The target was an IS110 family transposase from Lentzea sp. BCCO 10_0798, possibly a single domain of it.

Target sequence: MPDPHPPAHIQVYGGVDTHTDTHHAAALDHLGQILGDAEFPATPDGCAQLLGWLTGFGPVTAVGVEGTGSYGKQLATLLRHNNLTVR

Starting minibinder: MSAKELKEKLRNLLIATIQTMIYMDQGDREKVIESLREALKILKELPPSPEVIELIRMIEEYLEANQ

Here is the predicted structure of the unmutated complex.
């Protein structure tokens, strides 16, 4: 059966960059390929839409959230966590 | 740089950050380096701030240590 194997083999990774009026979200699969990106209002309804959108791609393994004005803080944390000599 | 252009760069930086996370989780050293180089390129195009400057320094040190 040529069914493109649904979510059992796809792990979704999400990222959210928060802004004053909107959240910008990106979804990638476990191969690092872009599944999509979208903007949602920075409201409770917008966050619910974002979560629904993200989980619609498949099971979510991890989500990183960035705050306004905090560029690449997740990346810095990843580098430090991997025991890097970074200062 | 326009607000729209800045927003696009931040989107691409977010994607590169997630890619780095995925590749580190998988132990794929070559792809970690590739995604970090993309992140570095974007960071150098952003307005300089203490956070951006520090992150550039951190990535450059990582890349030097890991070729």

All structures and effects on binding here were computed predictions, not measurements.

Round 1 made L55A, and the binder was predicted to bind just as tightly as its parent, the starting design. Leu55, in binder helix 3, had rested against the target's Gly72, Leu75 and Ala76; alanine reached only Gly72. That hydrophobic packing evidently mattered little. The parent stayed.

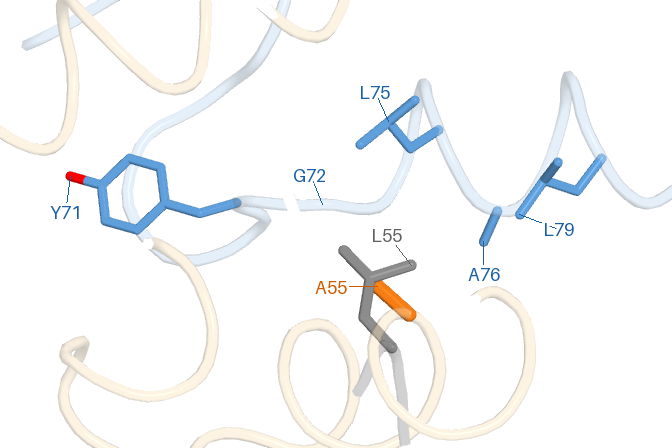
L55A near the target's Gly72, Leu75 and Ala76, with the old side chain gray, the new one orange and target residues blue. Each close-up shows one of several predicted models, with close polar atoms joined by dashes; the text goes by what most predictions agree on, which may be fewer bonds.

Once Y62F was made in round 2, the modelled grip was about as tight as the parent's. Tyr62, also in helix 3, lay against the target's Leu79. Phenylalanine, which lacks the hydroxyl, kept that contact and added Asn82 and Asn83, to no clear benefit. The edit was dropped.

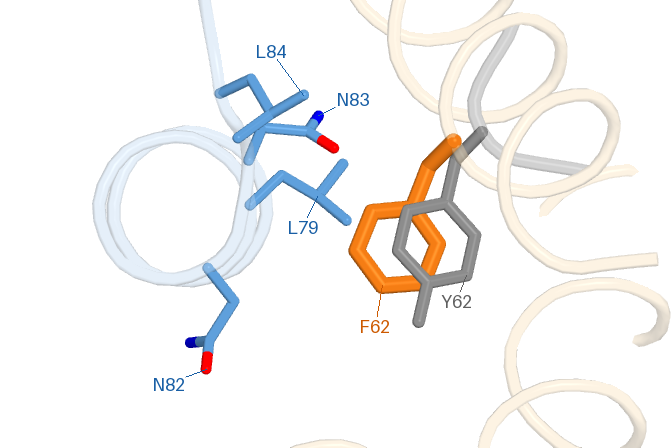
Y62F beside the target's Leu79, Asn82 and Asn83.

After I18N in round 3, the binder showed a large loss in predicted affinity. Ile18, in helix 1, had covered the target's strand residues Tyr13, Gly14, Gly15 and Leu28. The asparagine variant could not be placed reliably and was discarded. Glycines leave a flat surface, where a buried amide probably lacked hydrogen-bond partners.

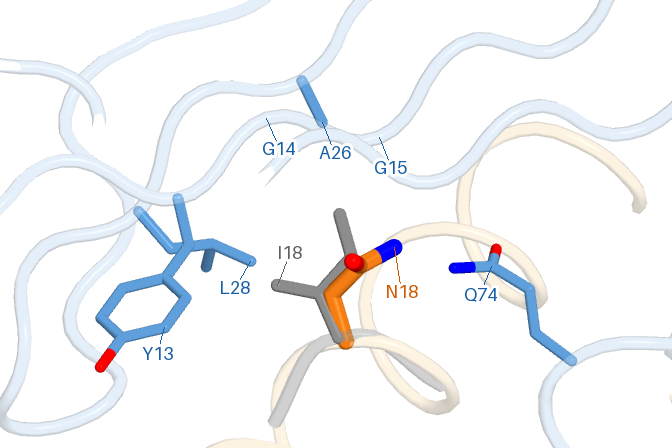
I18N with the target's Tyr13, Gly14, Gly15 and Leu28.

With E61A in round 4, the binder appeared in the model to bind just as tightly. Glu61 in helix 3 only grazed the target's Thr85, Val86 and Arg87, and alanine merely brushed Val86, so there was probably little to lose. The parent stood.

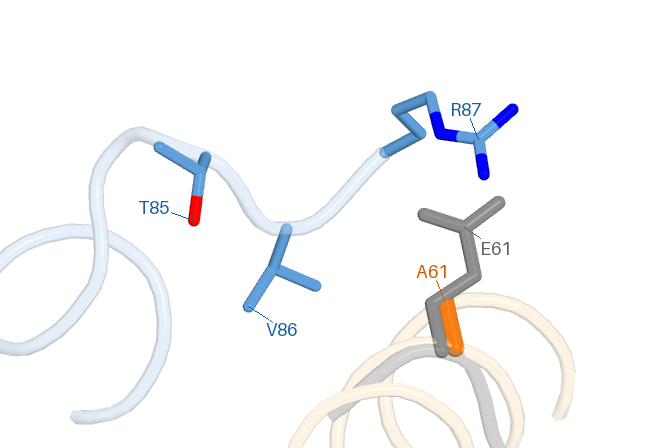
E61A near the target's Thr85, Val86 and Arg87.

Round 5 brought T20V, and the computed grip matched the parent's. Threonine and valine have nearly the same shape, and both met the target's Leu75 from helix 1. Trading a hydroxyl for a methyl seemed immaterial, and the edit was not kept.

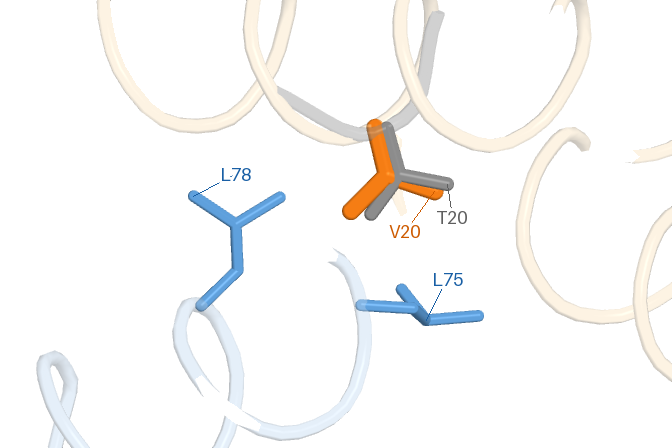
T20V beside the target's Leu75 and Leu78.

After Q19D in round 6, predicted affinity fell far below the parent's. Gln19 in helix 1 had leaned on the target's Leu28 and hydrogen-bonded to the backbone of its Gly32. The variant had no trustworthy placement and was set aside. Aspartate is shorter and cannot donate a hydrogen bond, which may explain the loss.

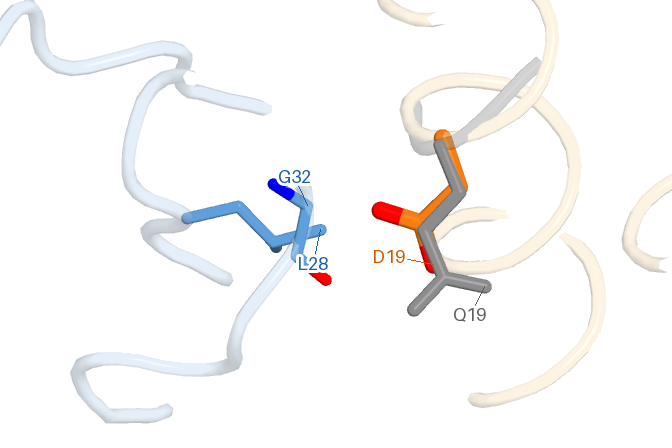
Q19D laid onto the parent's pose, with the target's Leu28 and Gly32.

With K7F in round 7, the binder was predicted to bind far less tightly. Lys7, early in helix 1, had formed a salt bridge with the target's Glu39. Phenylalanine has no charge to offer and only skimmed the target's His19. The ion pair likely anchored this end of the helix, and lysine stayed.

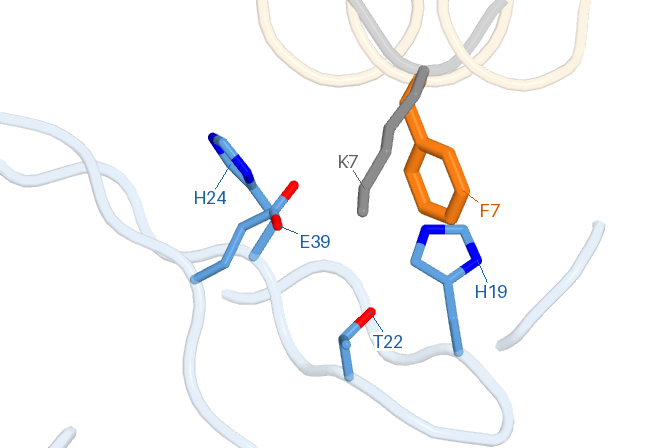
K7F near the target's His19 and Glu39.

Once Y23F was made in round 8, the expected grip was about the same as the parent's. Tyr23 in helix 1 touched the target's loop at Gly32, and phenylalanine touched Leu31 as well. The hydroxyl seemed dispensable, but removing it brought no advantage, so the parent was unchanged.

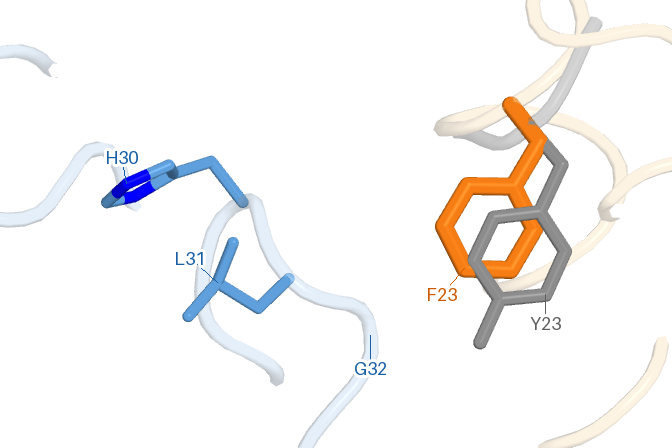
Y23F beside the target's His30, Leu31 and Gly32.

After M58E in round 9, the binder showed a gain in predicted affinity. Met58 in helix 3 had nestled against the target's Ala76, Leu79 and Arg80, whereas glutamate made no lasting contact. In helix 1, Leu14 picked up the target's Ala25, while Arg11, Thr20 and Met24 lost their respective contacts with its His24, Leu75 and Asn82. The binder may have settled differently, but the contacts did not explain the gain. This design became the parent.

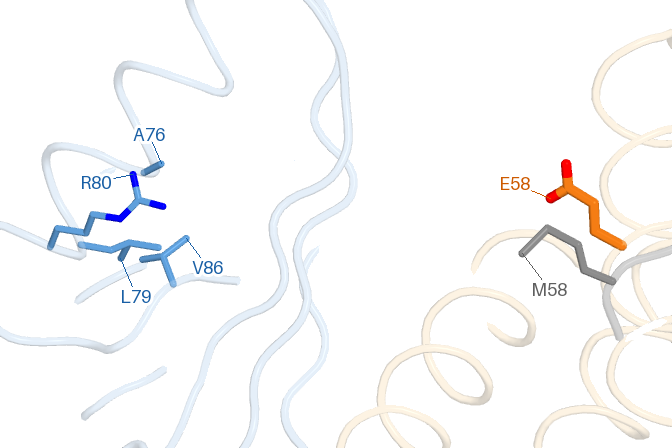
M58E with the target's Ala76, Leu79 and Arg80.

With D25V in round 10, modelled binding was far weaker. In the new parent, Asp25 of helix 1 hydrogen-bonded to the target's Tyr13 and formed a salt bridge with its Arg87. Valine could do neither and held no stable contact. Hydrophobic contacts gained elsewhere, with the target's Leu75 and Leu79, apparently could not replace this polar anchor. Aspartate stayed.

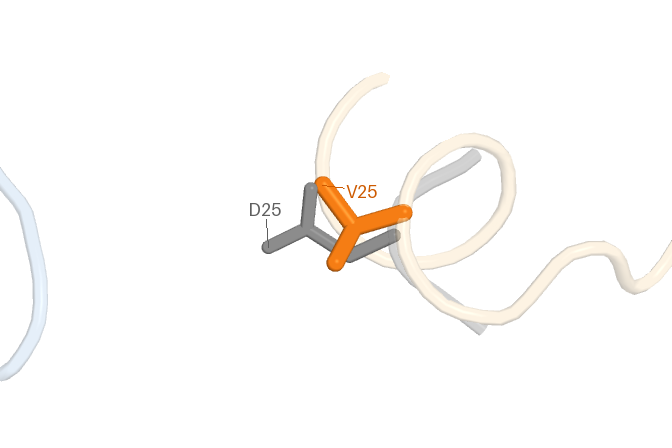
D25V, with the old binder laid onto the new pose and no target residue close enough to draw.

Once Q19R was made in round 11, the binder was predicted to grip more tightly than the parent. Like glutamine, arginine lay against the target's Leu28 and hydrogen-bonded to the Gly32 backbone, so the contacts alone did not account for the gain. Taken with Q19D, the result suggested a preference for a long hydrogen-bond donor, perhaps helped by positive charge. The design carrying M58E and Q19R became the parent.

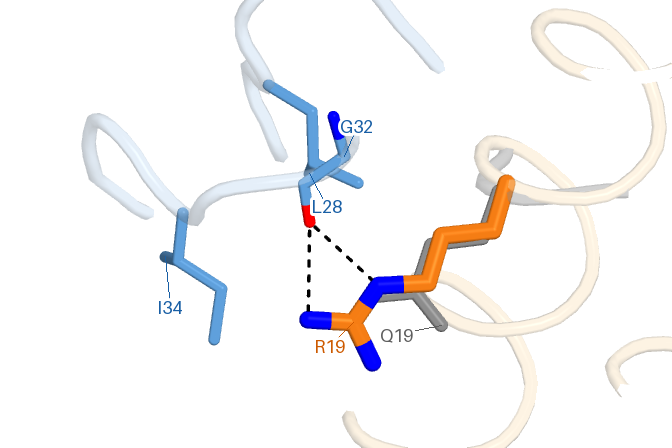
Q19R with the target's Leu28, Gly32 and Ile34.

Round 12 returned to Y62F, and computed affinity was level with the parent's. In this background, neither ring stayed in contact with the target, so the hydroxyl presumably had no part in binding. Tyrosine was retained.

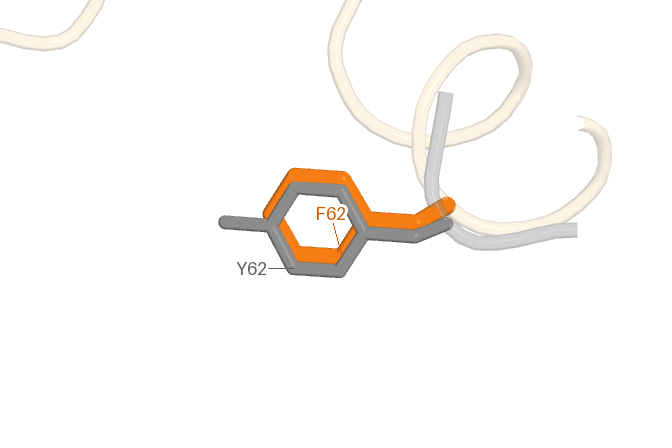
Y62F, with no target residue close enough to draw.

With L14S in round 13, the binder was predicted to bind far less tightly. Leu14 in helix 1 had covered the target's Gly15, Ala25 and Ala26. Serine instead hydrogen-bonded to the target's Asp17, while the binder's Ile18 lost Tyr13 and Gly14, and its Arg11 lost packing on Asp37. A small polar side chain probably left the nonpolar patch unfilled. The edit was rejected.

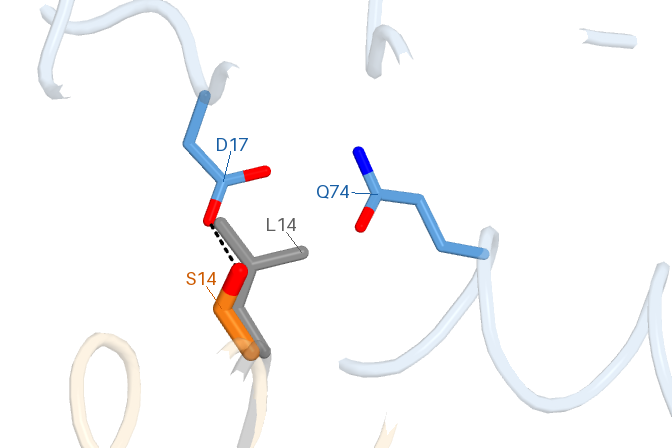
L14S near the target's Asp17 and Gln74, with the old binder laid onto the new pose.

Once I22Q was made in round 14, the modelled grip was much looser than the parent's. Ile22 in helix 1 had fitted against the target's Tyr13, Leu28 and His30. Glutamine kept Tyr13 and hydrogen-bonded to the Asp29 backbone, but the binder's Gln26 lost its bond to the His30 backbone. The new bond seemed poor compensation for the lost packing, and isoleucine stayed.

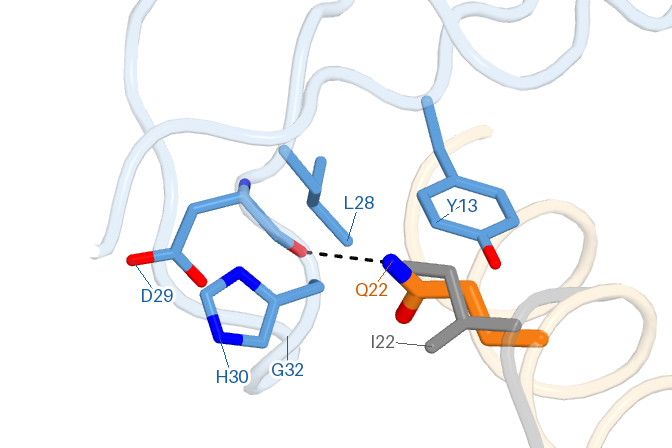
I22Q with the target's Tyr13, Leu28, Asp29 and His30.

After L10E in round 15, predicted affinity was on a par with the parent's. Leu10 in helix 1 had touched the target's Tyr71 in the starting design but had no persistent contact in this parent. Nor did glutamate, which likely explained why the charge was tolerated. The edit was not carried forward.

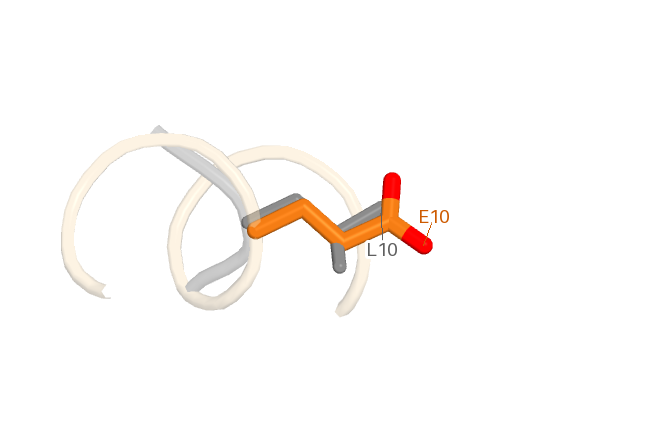
L10E, with no target residue near enough to show.

With E34A in round 16, the binder appeared in the model to bind just as tightly. Position 34 lay in binder helix 2, and neither glutamate nor alanine engaged the target, so its charge seemed unimportant for binding. The parent remained.

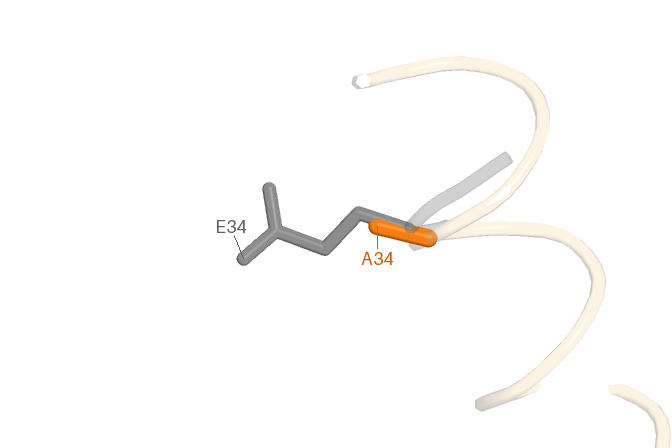
E34A, with no target residue within drawing range.

Once I18T was made in round 17, the expected grip was about as tight as the parent's. Ile18 had spanned the target's Tyr13, Gly14, Gly15, Ala26 and Leu28; threonine kept only Gly15 and Leu28, and the binder's Asp25 lost its hydrogen bond to Tyr13. Unlike asparagine, threonine shares isoleucine's beta branch and has a methyl group, which may have preserved enough of the fit. The parent kept isoleucine.

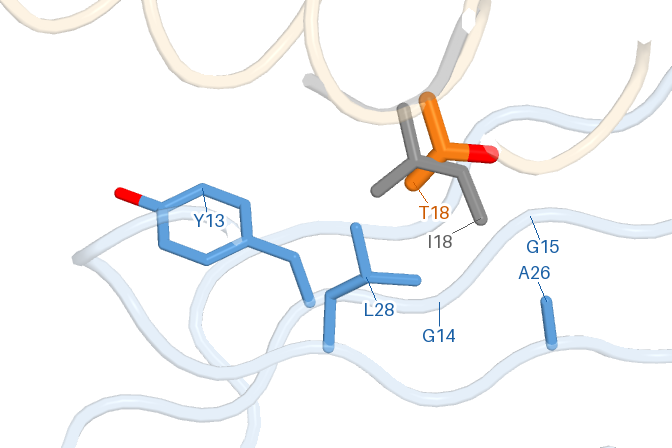
I18T with the target's Tyr13, Gly14, Gly15, Ala26 and Leu28.

After L14E in round 18, the binder showed a loss in predicted affinity. Of leucine's partners on the target, glutamate kept only Ala26. It hydrogen-bonded to the target's His24 but sat close to its like-charged Asp17, and the binder's Met21 and Asp25 both lost hold of Arg87. Repulsion and poorer nonpolar packing may both have contributed. Leucine stayed.

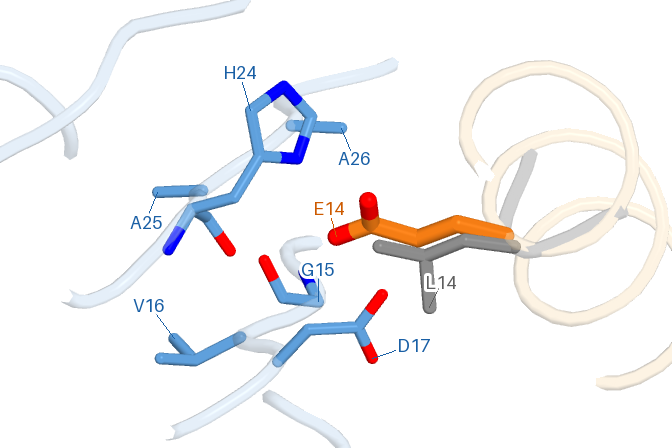
L14E near the target's Asp17, His24 and Ala26, with the old binder laid onto the new pose.

With L14K in round 19, the binder was predicted to bind less tightly. Lysine kept the target's Gly15 and Ala26, lost Ala25 and formed a salt bridge with Asp17. The binder's Met21 and Asp25 again let go of Arg87, and Asp25 also lost its bond to Tyr13. Since serine and both charges all fell short, the site probably needed leucine's nonpolar bulk more than a partner for Asp17. The edit was dropped.

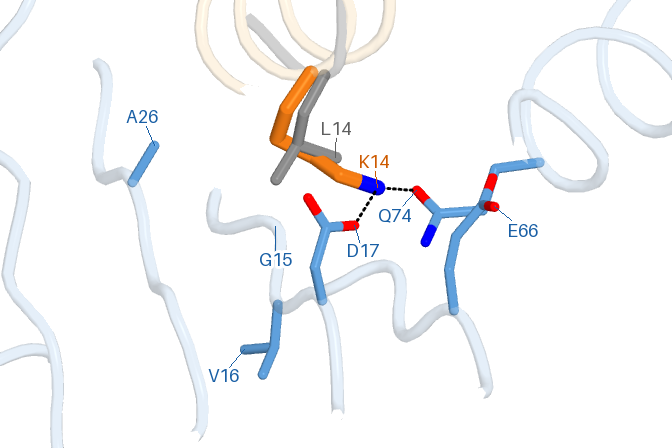
L14K near the target's Gly15, Asp17 and Ala26, with the old binder laid onto the new pose.

The best design overall was the round 11 binder, carrying M58E and Q19R. Its interface was modelled with confidence, and its predicted binding was far better than the starting design's.

Final sequence: MSAKELKEKLRNLLIATIRTMIYMDQGDREKVIESLREALKILKELPPSPEVIELIREIEEYLEANQ

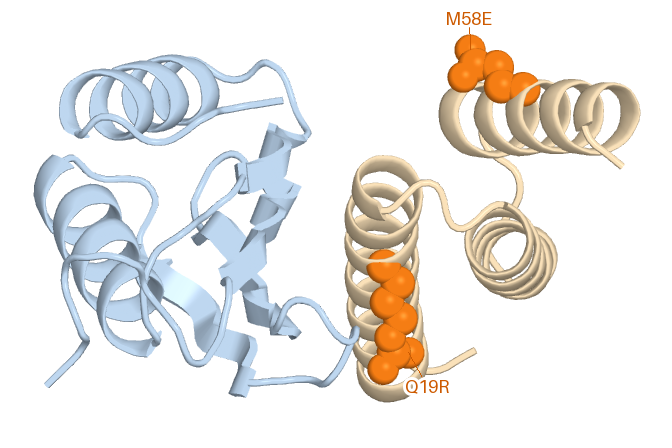
The final complex, with the target pale blue, the binder pale orange and the side chains that differ from the start as orange spheres.

The predictions favored a binder that laid helix 1 across the target's strands and neighboring loop. At the center they favored nonpolar side chains: Leu14 over the target's Gly15, Ala25 and Ala26, Ile18 over its Tyr13 to Gly15, and Ile22 against its Tyr13, Leu28 and His30. Threonine was tolerated at 18. The binder's Ile15 and Met21 extended this packing, though neither was edited.

Around that core, the predictions favored matched polar partners: Lys7 for the target's Glu39, Asp25 for its Tyr13 and Arg87, and a long donor at 19, with arginine the best tried, for its Gly32 backbone. The binder's Arg11 and Gln26, also unedited, paired with the target's Asp37 and His30 backbone. Helix 3 needed no steady contact, and glutamate was preferred to methionine at 58.

The changes to avoid, by these predictions, were polar or charged residues at binder position 14, amides at 18 or 22, aspartate at 19, and hydrophobic replacements for the charges at 7 and 25.